Changing a minibinder against a bacterial putative 3-methyladenine DNA glycosylase

Target sequence: MSSAYLTAANFQSTDTVTLARNLIGKQLVTTDPNGNRQAYPITETEAYDGPDDLACHASKGRTQRTEVMFGPAGHWYVYLVYGMHEMLNLVTGPADYPAAILIRGVEGISGPGRLTKRLGIDRRFNAKPATPTTGLHLEDAPPIPDSQILATPRIGVDYAGPDWSQRPYRFLLKT

Starting binder sequence: MDEAFKELLERLEKSDPDEAKALLKEFFRKHPGNELFTEERVLEYLSNMDEDVREEIMEIYRSVQ

Co-folded model of the target and the binder:
């Protein structure tokens, strides 16, 4: 079958920032219960890089909520914020290295909460592998030139202090 | 940020979507015309949120004015 699927092996690196940048232009793919497939080029990501990153949930240690982040790469981490919006993350790095990429936008849909609502993504996907069988997975695509990707500070991370809040860990497709 | 609004946000983190919407409506109904909870002030309290989250909260705010 297709060799275009991105697998857990593609996300084993602890260089979470590079993984998040390289995810721009790859495809987020949904498969509904009827087998209908939709593919969305990813346009915005954020990196959350391990226990030292004060913006990362794992900086407060291993908890029931963050246990997923310490698990195997290539699994979804989905949580509710403000009781209103699901946030879709892909776990990266080897087991026991807590890191993830937040998917904040795809072609035609901006806003991480709007994204998950529009695509029907919720906490049922939490801790599930990013595979076609799960109904939510990633597919490869030609790399986007670095000149077309903007790196900026992450949104909503002021609590992480003046250093971590200013790290350019948010990536956006220009144009 | 106002302490009552900060407490509201903490409660929202423990809520499901229907509970969160009800809490927001209740909060904004209790504080009509309050200088601490004018539209301008509430927008300031929400300034670090994603635009889509902020827009949804502001829709609820306006719905009870």
């Amino acid at each position: 079958m297709s060799s275009a699927y991105l697998t857990a092996a593609n996300f084993q690196s602890t260089d979470t920032v590079t993984l998040a940048r390289n995810l721009i232009g790859k495809q987020l793919v949904t498969t509904d219960p009827n087998g209908n497939r939709q593919a969305y080029p990813i346009t915005e990501t954020e990196a959350y890089d391990g226990p030292d990153d004060l913006a990362c949930h794992a900086s407060k240690g291993r908890t029931q909520r963050t246990e997923v982040m310490f698990g195997p790469a290539g699994h979804w981490y989905v949580y509710l914020v403000y009781g209103m919006h699901e946030m879709l993350n892909l776990v990266t790095g080897p087991a026991d290295y807590p890191a993830a990429i937040l998917i904040r936008g795809v072609e035609g849909i901006s806003g991480p909460g709007r994204l998950t609502k529009r695509l029907g993504i919720d906490r049922r996907f939490n801790a599930k592998p990013a595979t076609p069988t799960t109904g939510l997975h990633l597919e490869d695509a030609p790399p986007i030139p670095d000149s077309q990707i903007l790196a900026t500070p992450r949104i909503g991370v002021d609590y992480a202090g003046p250093d971590w809040s200013q790290r350019p860990y948010r990536f956006l497709l220009k144009t | 940020m106002d302490e009552a609004f900060k407490e509201l946000l903490e409660r929202l983190e423990k809520s499901d979507p229907d509970e969160a919407k009800a809490l927001l409506k209740e909060f904004f109904r209790k504080h009509p015309g309050n200088e601490l909870f004018t539209e301008e002030r509430v927008l300031e309290y929400l300034s670090n949120m994603d635009e889509d989250v902020r827009e949804e909260i502001m829709e609820i705010y306006r719905s009870v004015q």

Every structure and outcome here is a computed prediction, with nothing measured in a lab.

1. Binder E13, in helix 1, lies against target V81 and Y82 and hydrogen-bonds to the Y82 backbone. How does E13Q compare with the starting design, the first baseline? Prediction: Binding is expected to stay about the same, and the baseline keeps E13. Glutamine retains the hydrogen bond without the packing, which suggests that a polar tip matters more here than a negative charge.

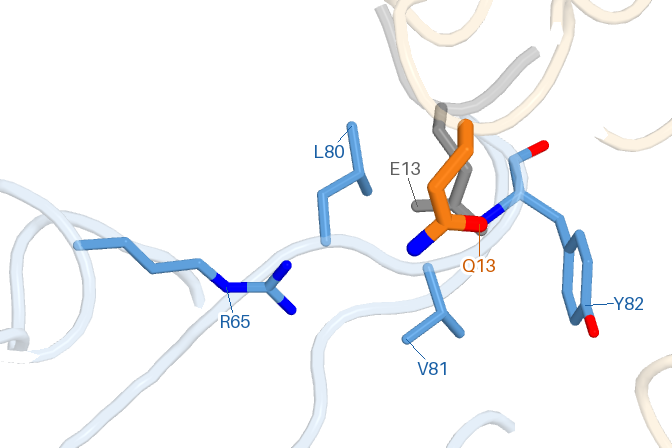
E13Q beside target R65, L80, V81 and Y82, with the old side chain gray, the new one orange and target residues blue. In every panel, a dashed line is a polar contact in that particular model; a bond that most other predictions lack is treated as absent in the text.

2. Binder A20, in helix 2, rests against target G83. What does A20N do? Prediction: This variant is expected to be a weaker binder, so A20 stays. The complex is too uncertain to show where asparagine goes. Glycine lets a neighboring helix come very close, and there may be room for little more than alanine's methyl group.

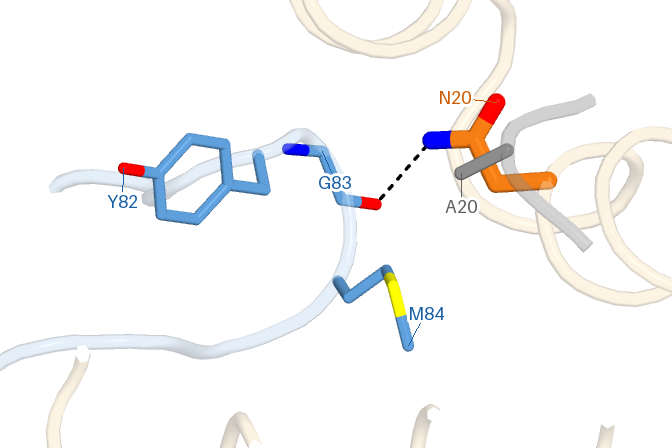
A20N with target Y82, G83 and M84.

3. E13L puts a hydrocarbon side chain where the binder's glutamate touches target V81 and Y82 and bonds to the Y82 backbone. What follows? Prediction: Modelled binding is weaker, and the change is dropped. No reliable bound arrangement emerges. Leucine cannot make the side-chain hydrogen bond that glutamate and glutamine share, a likely reason it fares worse than either.

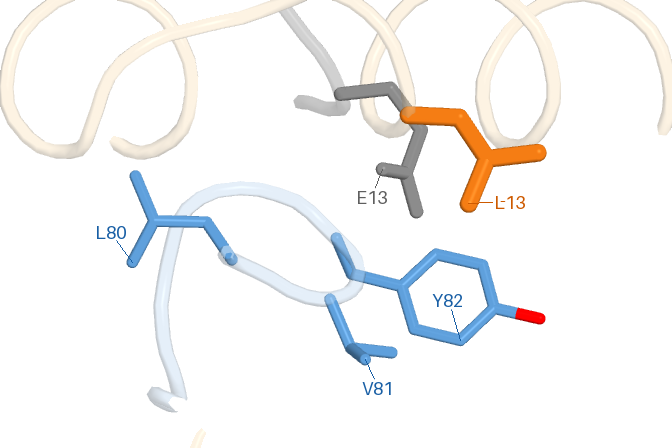
E13L with target L80, V81 and Y82.

4. Binder S15 sits in a loop and only grazes target L80 and G83. What is the effect of S15M? Prediction: Computed binding is much weaker, and serine remains. The binder cannot be placed with confidence, so contacts offer no explanation. Perhaps the turn between helices needs a small, polar residue to hold its shape.

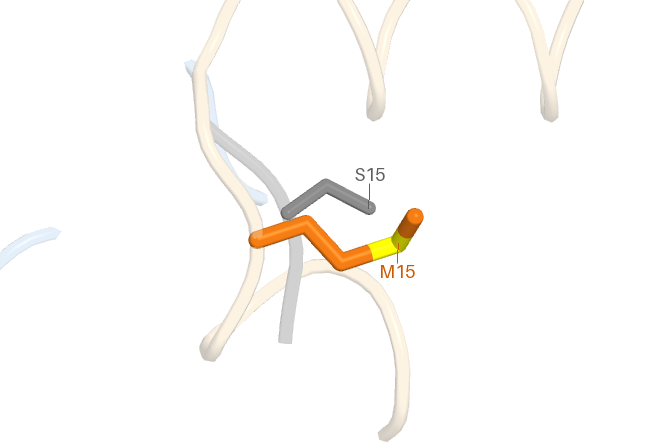
S15M, with no target residue near enough to be drawn.

5. Binder E56, in helix 4, touches target M84, hydrogen-bonds to H85 and forms a salt bridge with K117. How does E56S fare? Prediction: The variant is expected to be a stronger binder and becomes the baseline. Serine gives up the salt bridge but keeps the M84 contact and the bond to H85, while binder P17 now settles against target L80. The shorter side chain may let the binder seat more comfortably, outweighing an exposed charge pair.

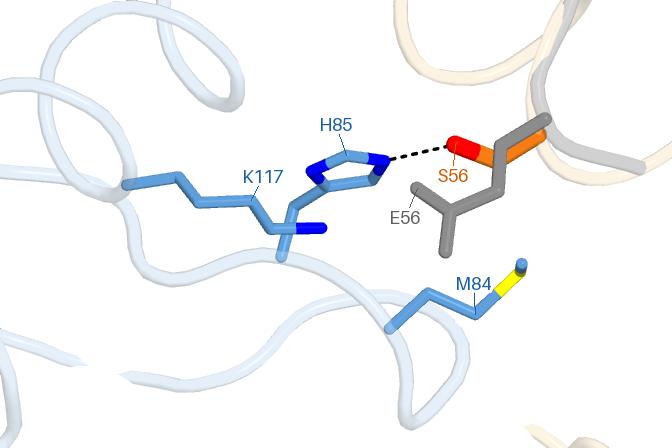
E56S with target M84, H85 and K117.

6. Binder E55, also in helix 4, forms a salt bridge with target R114. What happens when E55D shortens it? Prediction: Expected binding is essentially unchanged, and the baseline keeps E55. Aspartate makes the same salt bridge, probably because the long, flexible arginine can reach either acid.

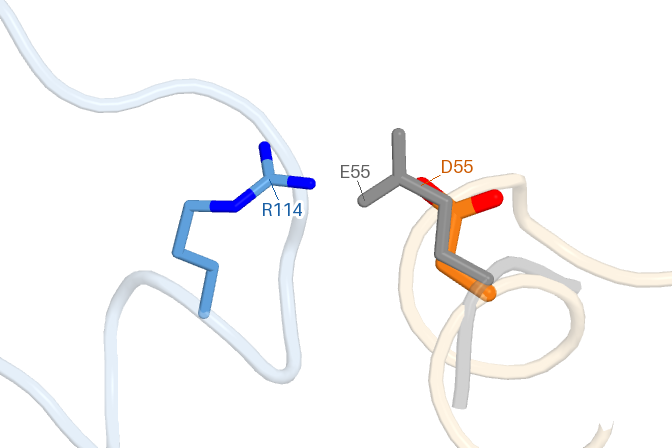
E55D with target R114.

7. Binder loop residue N48 makes a backbone-to-backbone hydrogen bond with target G156 and also hydrogen-bonds to D158. What does N48D do? Prediction: Modelled binding is stronger, and N48D joins E56S in the baseline. Aspartate keeps the G156 bond, fits against G156 and D158, and bonds to the D158 backbone. Carboxylates accept hydrogen bonds well from backbone NH groups, and this snugger fit appears to outweigh the nearby negative charge of D158.

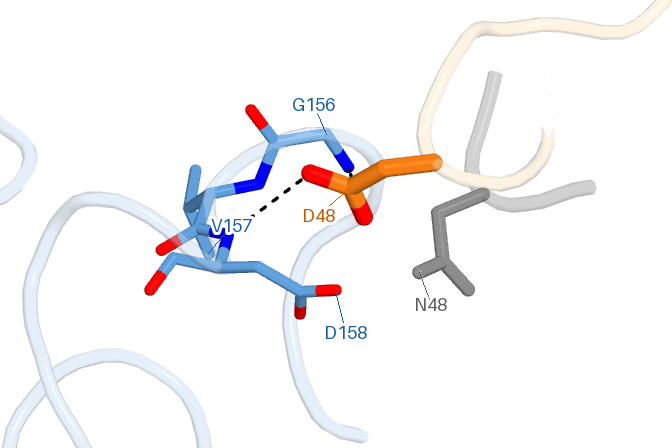
N48D with target G156, V157 and D158.

8. Binder I57, in helix 4, leans on target M84. What comes of swapping it for its isomer with I57L? Prediction: The result is expected to be a weaker binder, and I57 is retained. Leucine still meets M84, and binder I60 joins it, but binder L24 loses M84 and binder E13 no longer nestles against target Y82. Moving the side chain's branch point may disturb how the helices sit together.

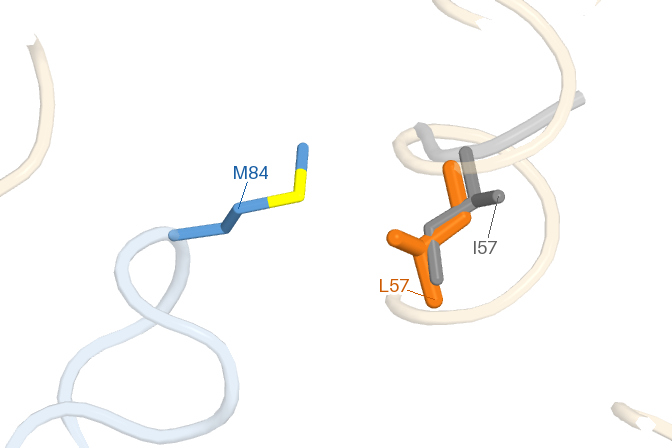
I57L with target M84.

9. Binder loop residue D50 forms a salt bridge with target R104 and lies against P112. How does D50S compare? Prediction: Computed binding weakens, so the baseline keeps D50. Serine preserves the P112 contact but loses the salt bridge. With no contact gained in return, the missing charge pair is the likely cost.

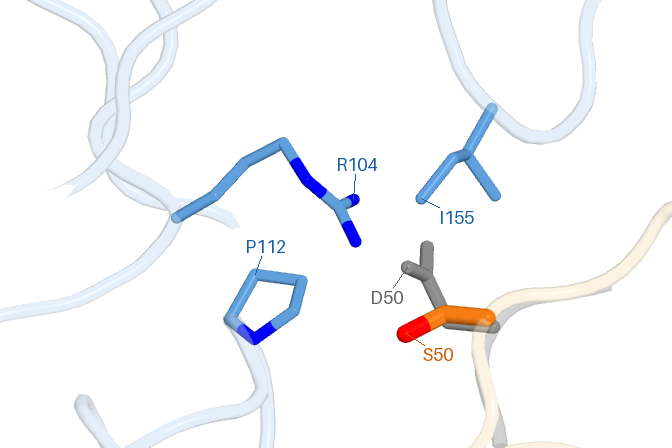
D50S with target R104, P112 and I155.

10. Binder L9, in helix 1, sits against target Y82. What does an aromatic ring do here, in L9F? Prediction: Binding is expected to be weaker, and leucine stays. Phenylalanine also touches Y82, so the contacts do not explain the difference. Its larger, rigid ring may simply suit the space less well.

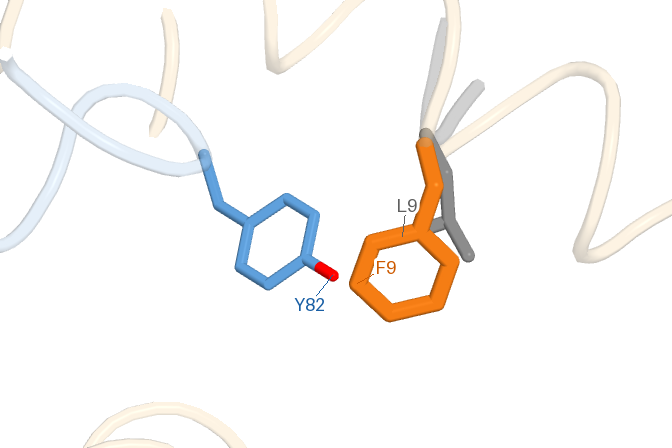
L9F with target Y82.

11. Binder V53, in helix 4, touches target Y82 and H85 in the baseline. What is the effect of V53L? Prediction: This variant is expected to be a stronger binder, and V53L is carried forward with N48D and E56S. Leucine reaches target M84 as well as Y82 and H85. Binder D52 gains contact with H85, and binder I60 takes over from I57 against M84. The extra carbon probably fills space that valine leaves open.

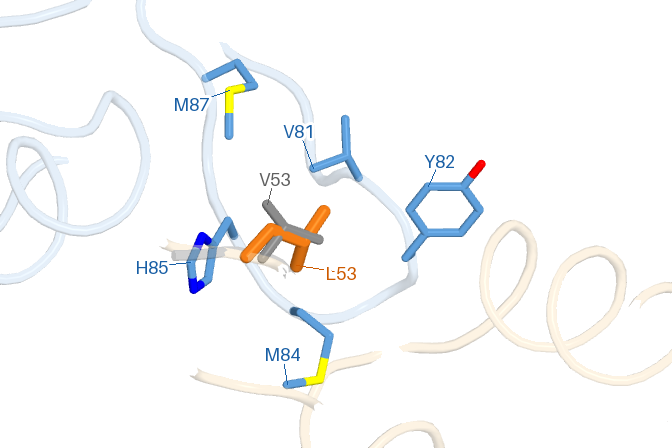
V53L with target V81, Y82, M84, H85 and M87.

12. With L53 in place, binder I57 only brushes target M84. How does I57L fare in this setting? Prediction: Modelled binding is much weaker, and the change is rejected. Leucine makes fuller contact with M84, but binder L24 again loses its own. The repeated loss suggests that isoleucine supports the arrangement of neighboring side chains even when it has little direct contact with the target.

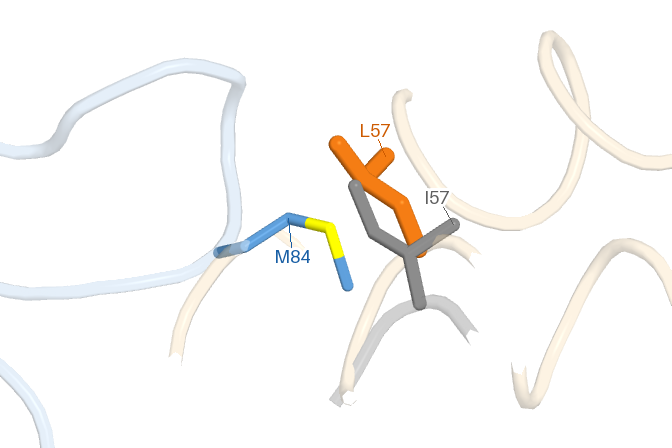
I57L beside target M84.

13. Binder L53 fits among target Y82, M84 and H85. What happens with L53H? Prediction: Expected binding is weaker, so L53 remains. Histidine keeps Y82 and H85 but trades M84 for target M87, and binder D52 loses its contact with H85. A flat, polar ring seems a poorer match than leucine for this largely hydrophobic patch.

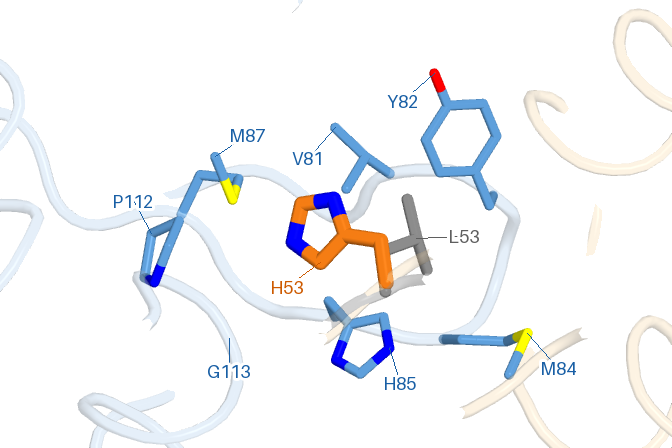
L53H with nearby target residues, including Y82, M84, H85 and M87.

14. Binder H31 lies in a loop and has no lasting contact with the target. What does H31N do? Prediction: Computed binding is about level with the baseline, which keeps H31. Asparagine makes no consistent contact either, so this polar swap probably leaves the interface undisturbed.

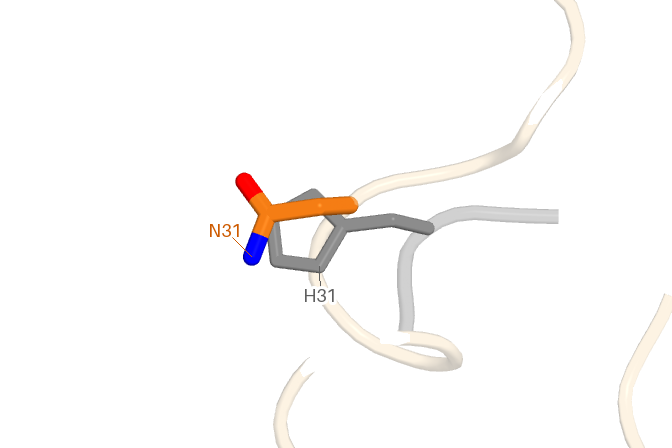
H31N, with no target residue near enough to be drawn.

15. L53S places a small hydroxyl side chain where the binder's leucine meets target Y82, M84 and H85. What follows? Prediction: The variant is expected to be a far weaker binder and is set aside. Its placement on the target is too uncertain to read contacts from. Serine presumably lacks both the reach and the nonpolar surface to cover this patch.

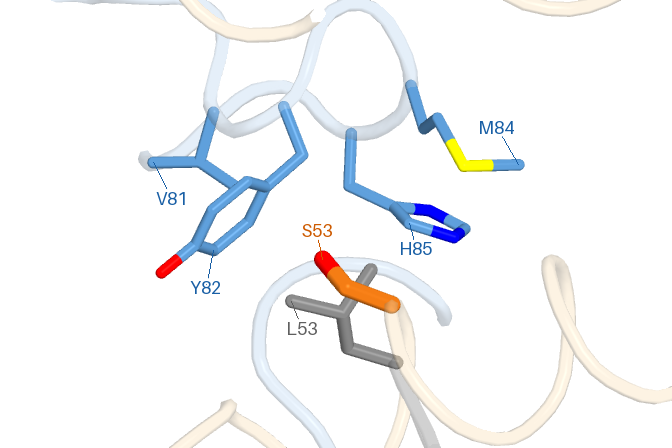
L53S with target V81, Y82, M84 and H85.

16. Binder L12, in helix 1, presses on target Y82, while its backbone hydrogen-bonds to that of G83. How does L12W compare? Prediction: Modelled binding is much weaker, and L12 stays. Tryptophan touches Y82, but the backbone bond is gone. Binder E13 loses its bond to Y82, and binder A20 and L24 lose target G83 and M84, respectively, although binder I57 regains M84. The bulky ring probably pushes helices 1 and 2 out of position.

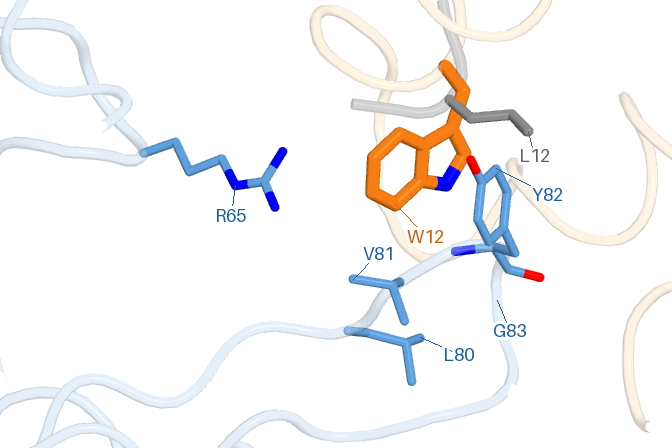
L12W, with the old binder laid onto the new pose, beside target R65, L80, V81, Y82 and G83.

17. Binder D52, in helix 4, touches target H85, G111 and R114 and hydrogen-bonds to the backbone of G113 and R114. What does lengthening it with D52E do? Prediction: Binding is expected to be weaker, and aspartate is kept. Glutamate retains the backbone bonds, lies along target H85, G111, P112 and G113, and forms a salt bridge with R114. Binder E13 gains a salt bridge with target R65 and binder L53 reaches target V81, but binder I60 loses target M84. These contacts do not readily explain the outcome, though fitting a longer side chain into the same site may cause strain.

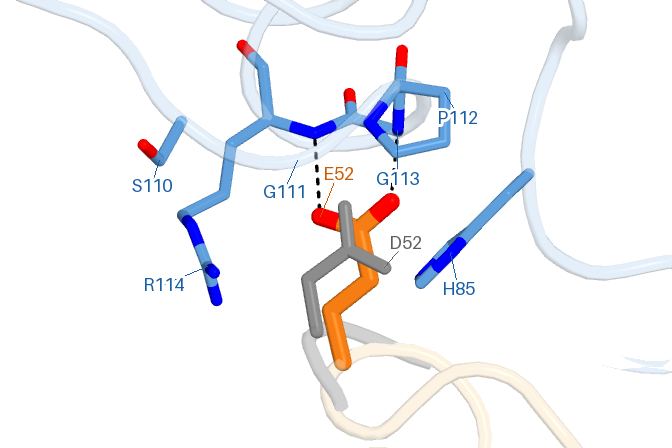
D52E with target H85 and S110 through R114.

18. L53A leaves a methyl group where the binder's leucine spans target Y82, M84 and H85. What is the effect? Prediction: Computed binding is far weaker, and the baseline holds. Alanine reaches only Y82. Binder L9 loses Y82, and binder L24 and I60 lose M84, which binder I57 now touches. Being nonpolar is apparently not enough, and leucine's bulk seems to support the packing around it.

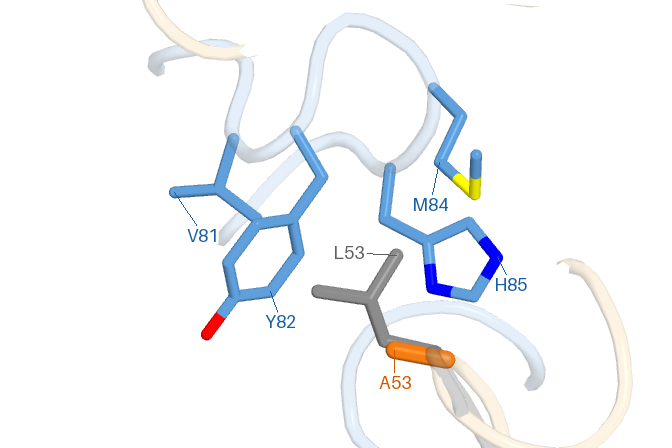
L53A with target V81, Y82, M84 and H85.

19. Binder P17, near the start of helix 2, rests on target L80. How does P17D fare? Prediction: This variant is expected to be a much weaker binder, so proline stays. Aspartate still touches L80 and forms a salt bridge with target R123, but it also sits near the negative charge of target E86. Repulsion, the cost of putting a charge against leucine, or the loss of proline's rigidity may outweigh the new pairing.

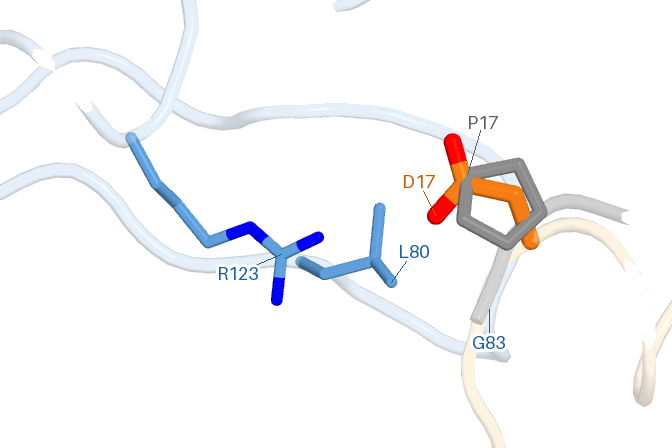
P17D with target L80, G83 and R123.

The best design overall carries N48D, V53L and E56S. Its predicted binding is much stronger than that of the starting design, and its interface is modelled with confidence.

Final binder sequence: MDEAFKELLERLEKSDPDEAKALLKEFFRKHPGNELFTEERVLEYLSDMDEDLRESIMEIYRSVQ

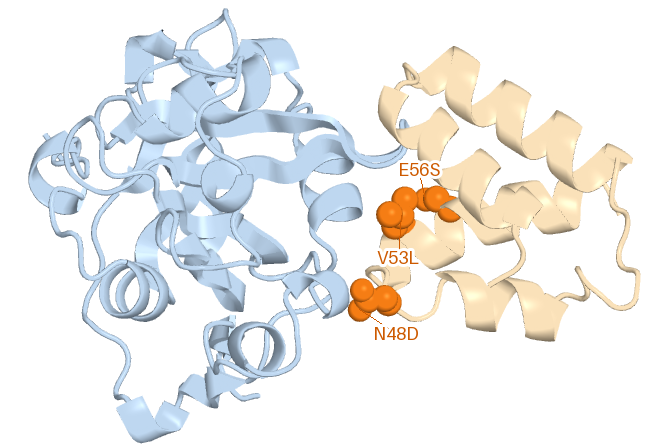
The whole final complex, with the target pale blue, the binder pale orange and the side chains changed by N48D, V53L and E56S as orange spheres.

Against this target, the predictions favor a closely fitted, mostly aliphatic surface around target L80 through H85. Binder position 53 is central, and leucine there spans target Y82, M84 and H85, faring better than valine, histidine, serine or alanine. Binder L9, L12 and M49 surround target Y82, binder L24 and I60 cover target M84, and binder P17 meets target L80. Next to target G83, the favored arrangement is a small residue at binder position 20 and an intact backbone bond from binder L12.

Around this patch, the predictions favor polar groups of suitable reach. Binder position 13 takes glutamate or glutamine to bond with the target Y82 backbone, and serine at binder position 56 is enough to bond with target H85. Aspartate suits binder positions 48 and 52, where it meets the target's backbone, and position 50, where it pairs with target R104. Either acid serves at binder position 55, opposite target R114.

On the binder, the predictions argue against aromatic bulk at 9 and 12, leucine at 13 or 57, asparagine at 20, aspartate at 17, removing the charge at 50, a longer acid at 52, and small or polar residues at 53. They also favor keeping binder S15 and I57, despite their slight contact with the target. An added salt bridge does not by itself bring stronger predicted binding, which seems to depend more on how well the whole surface fits.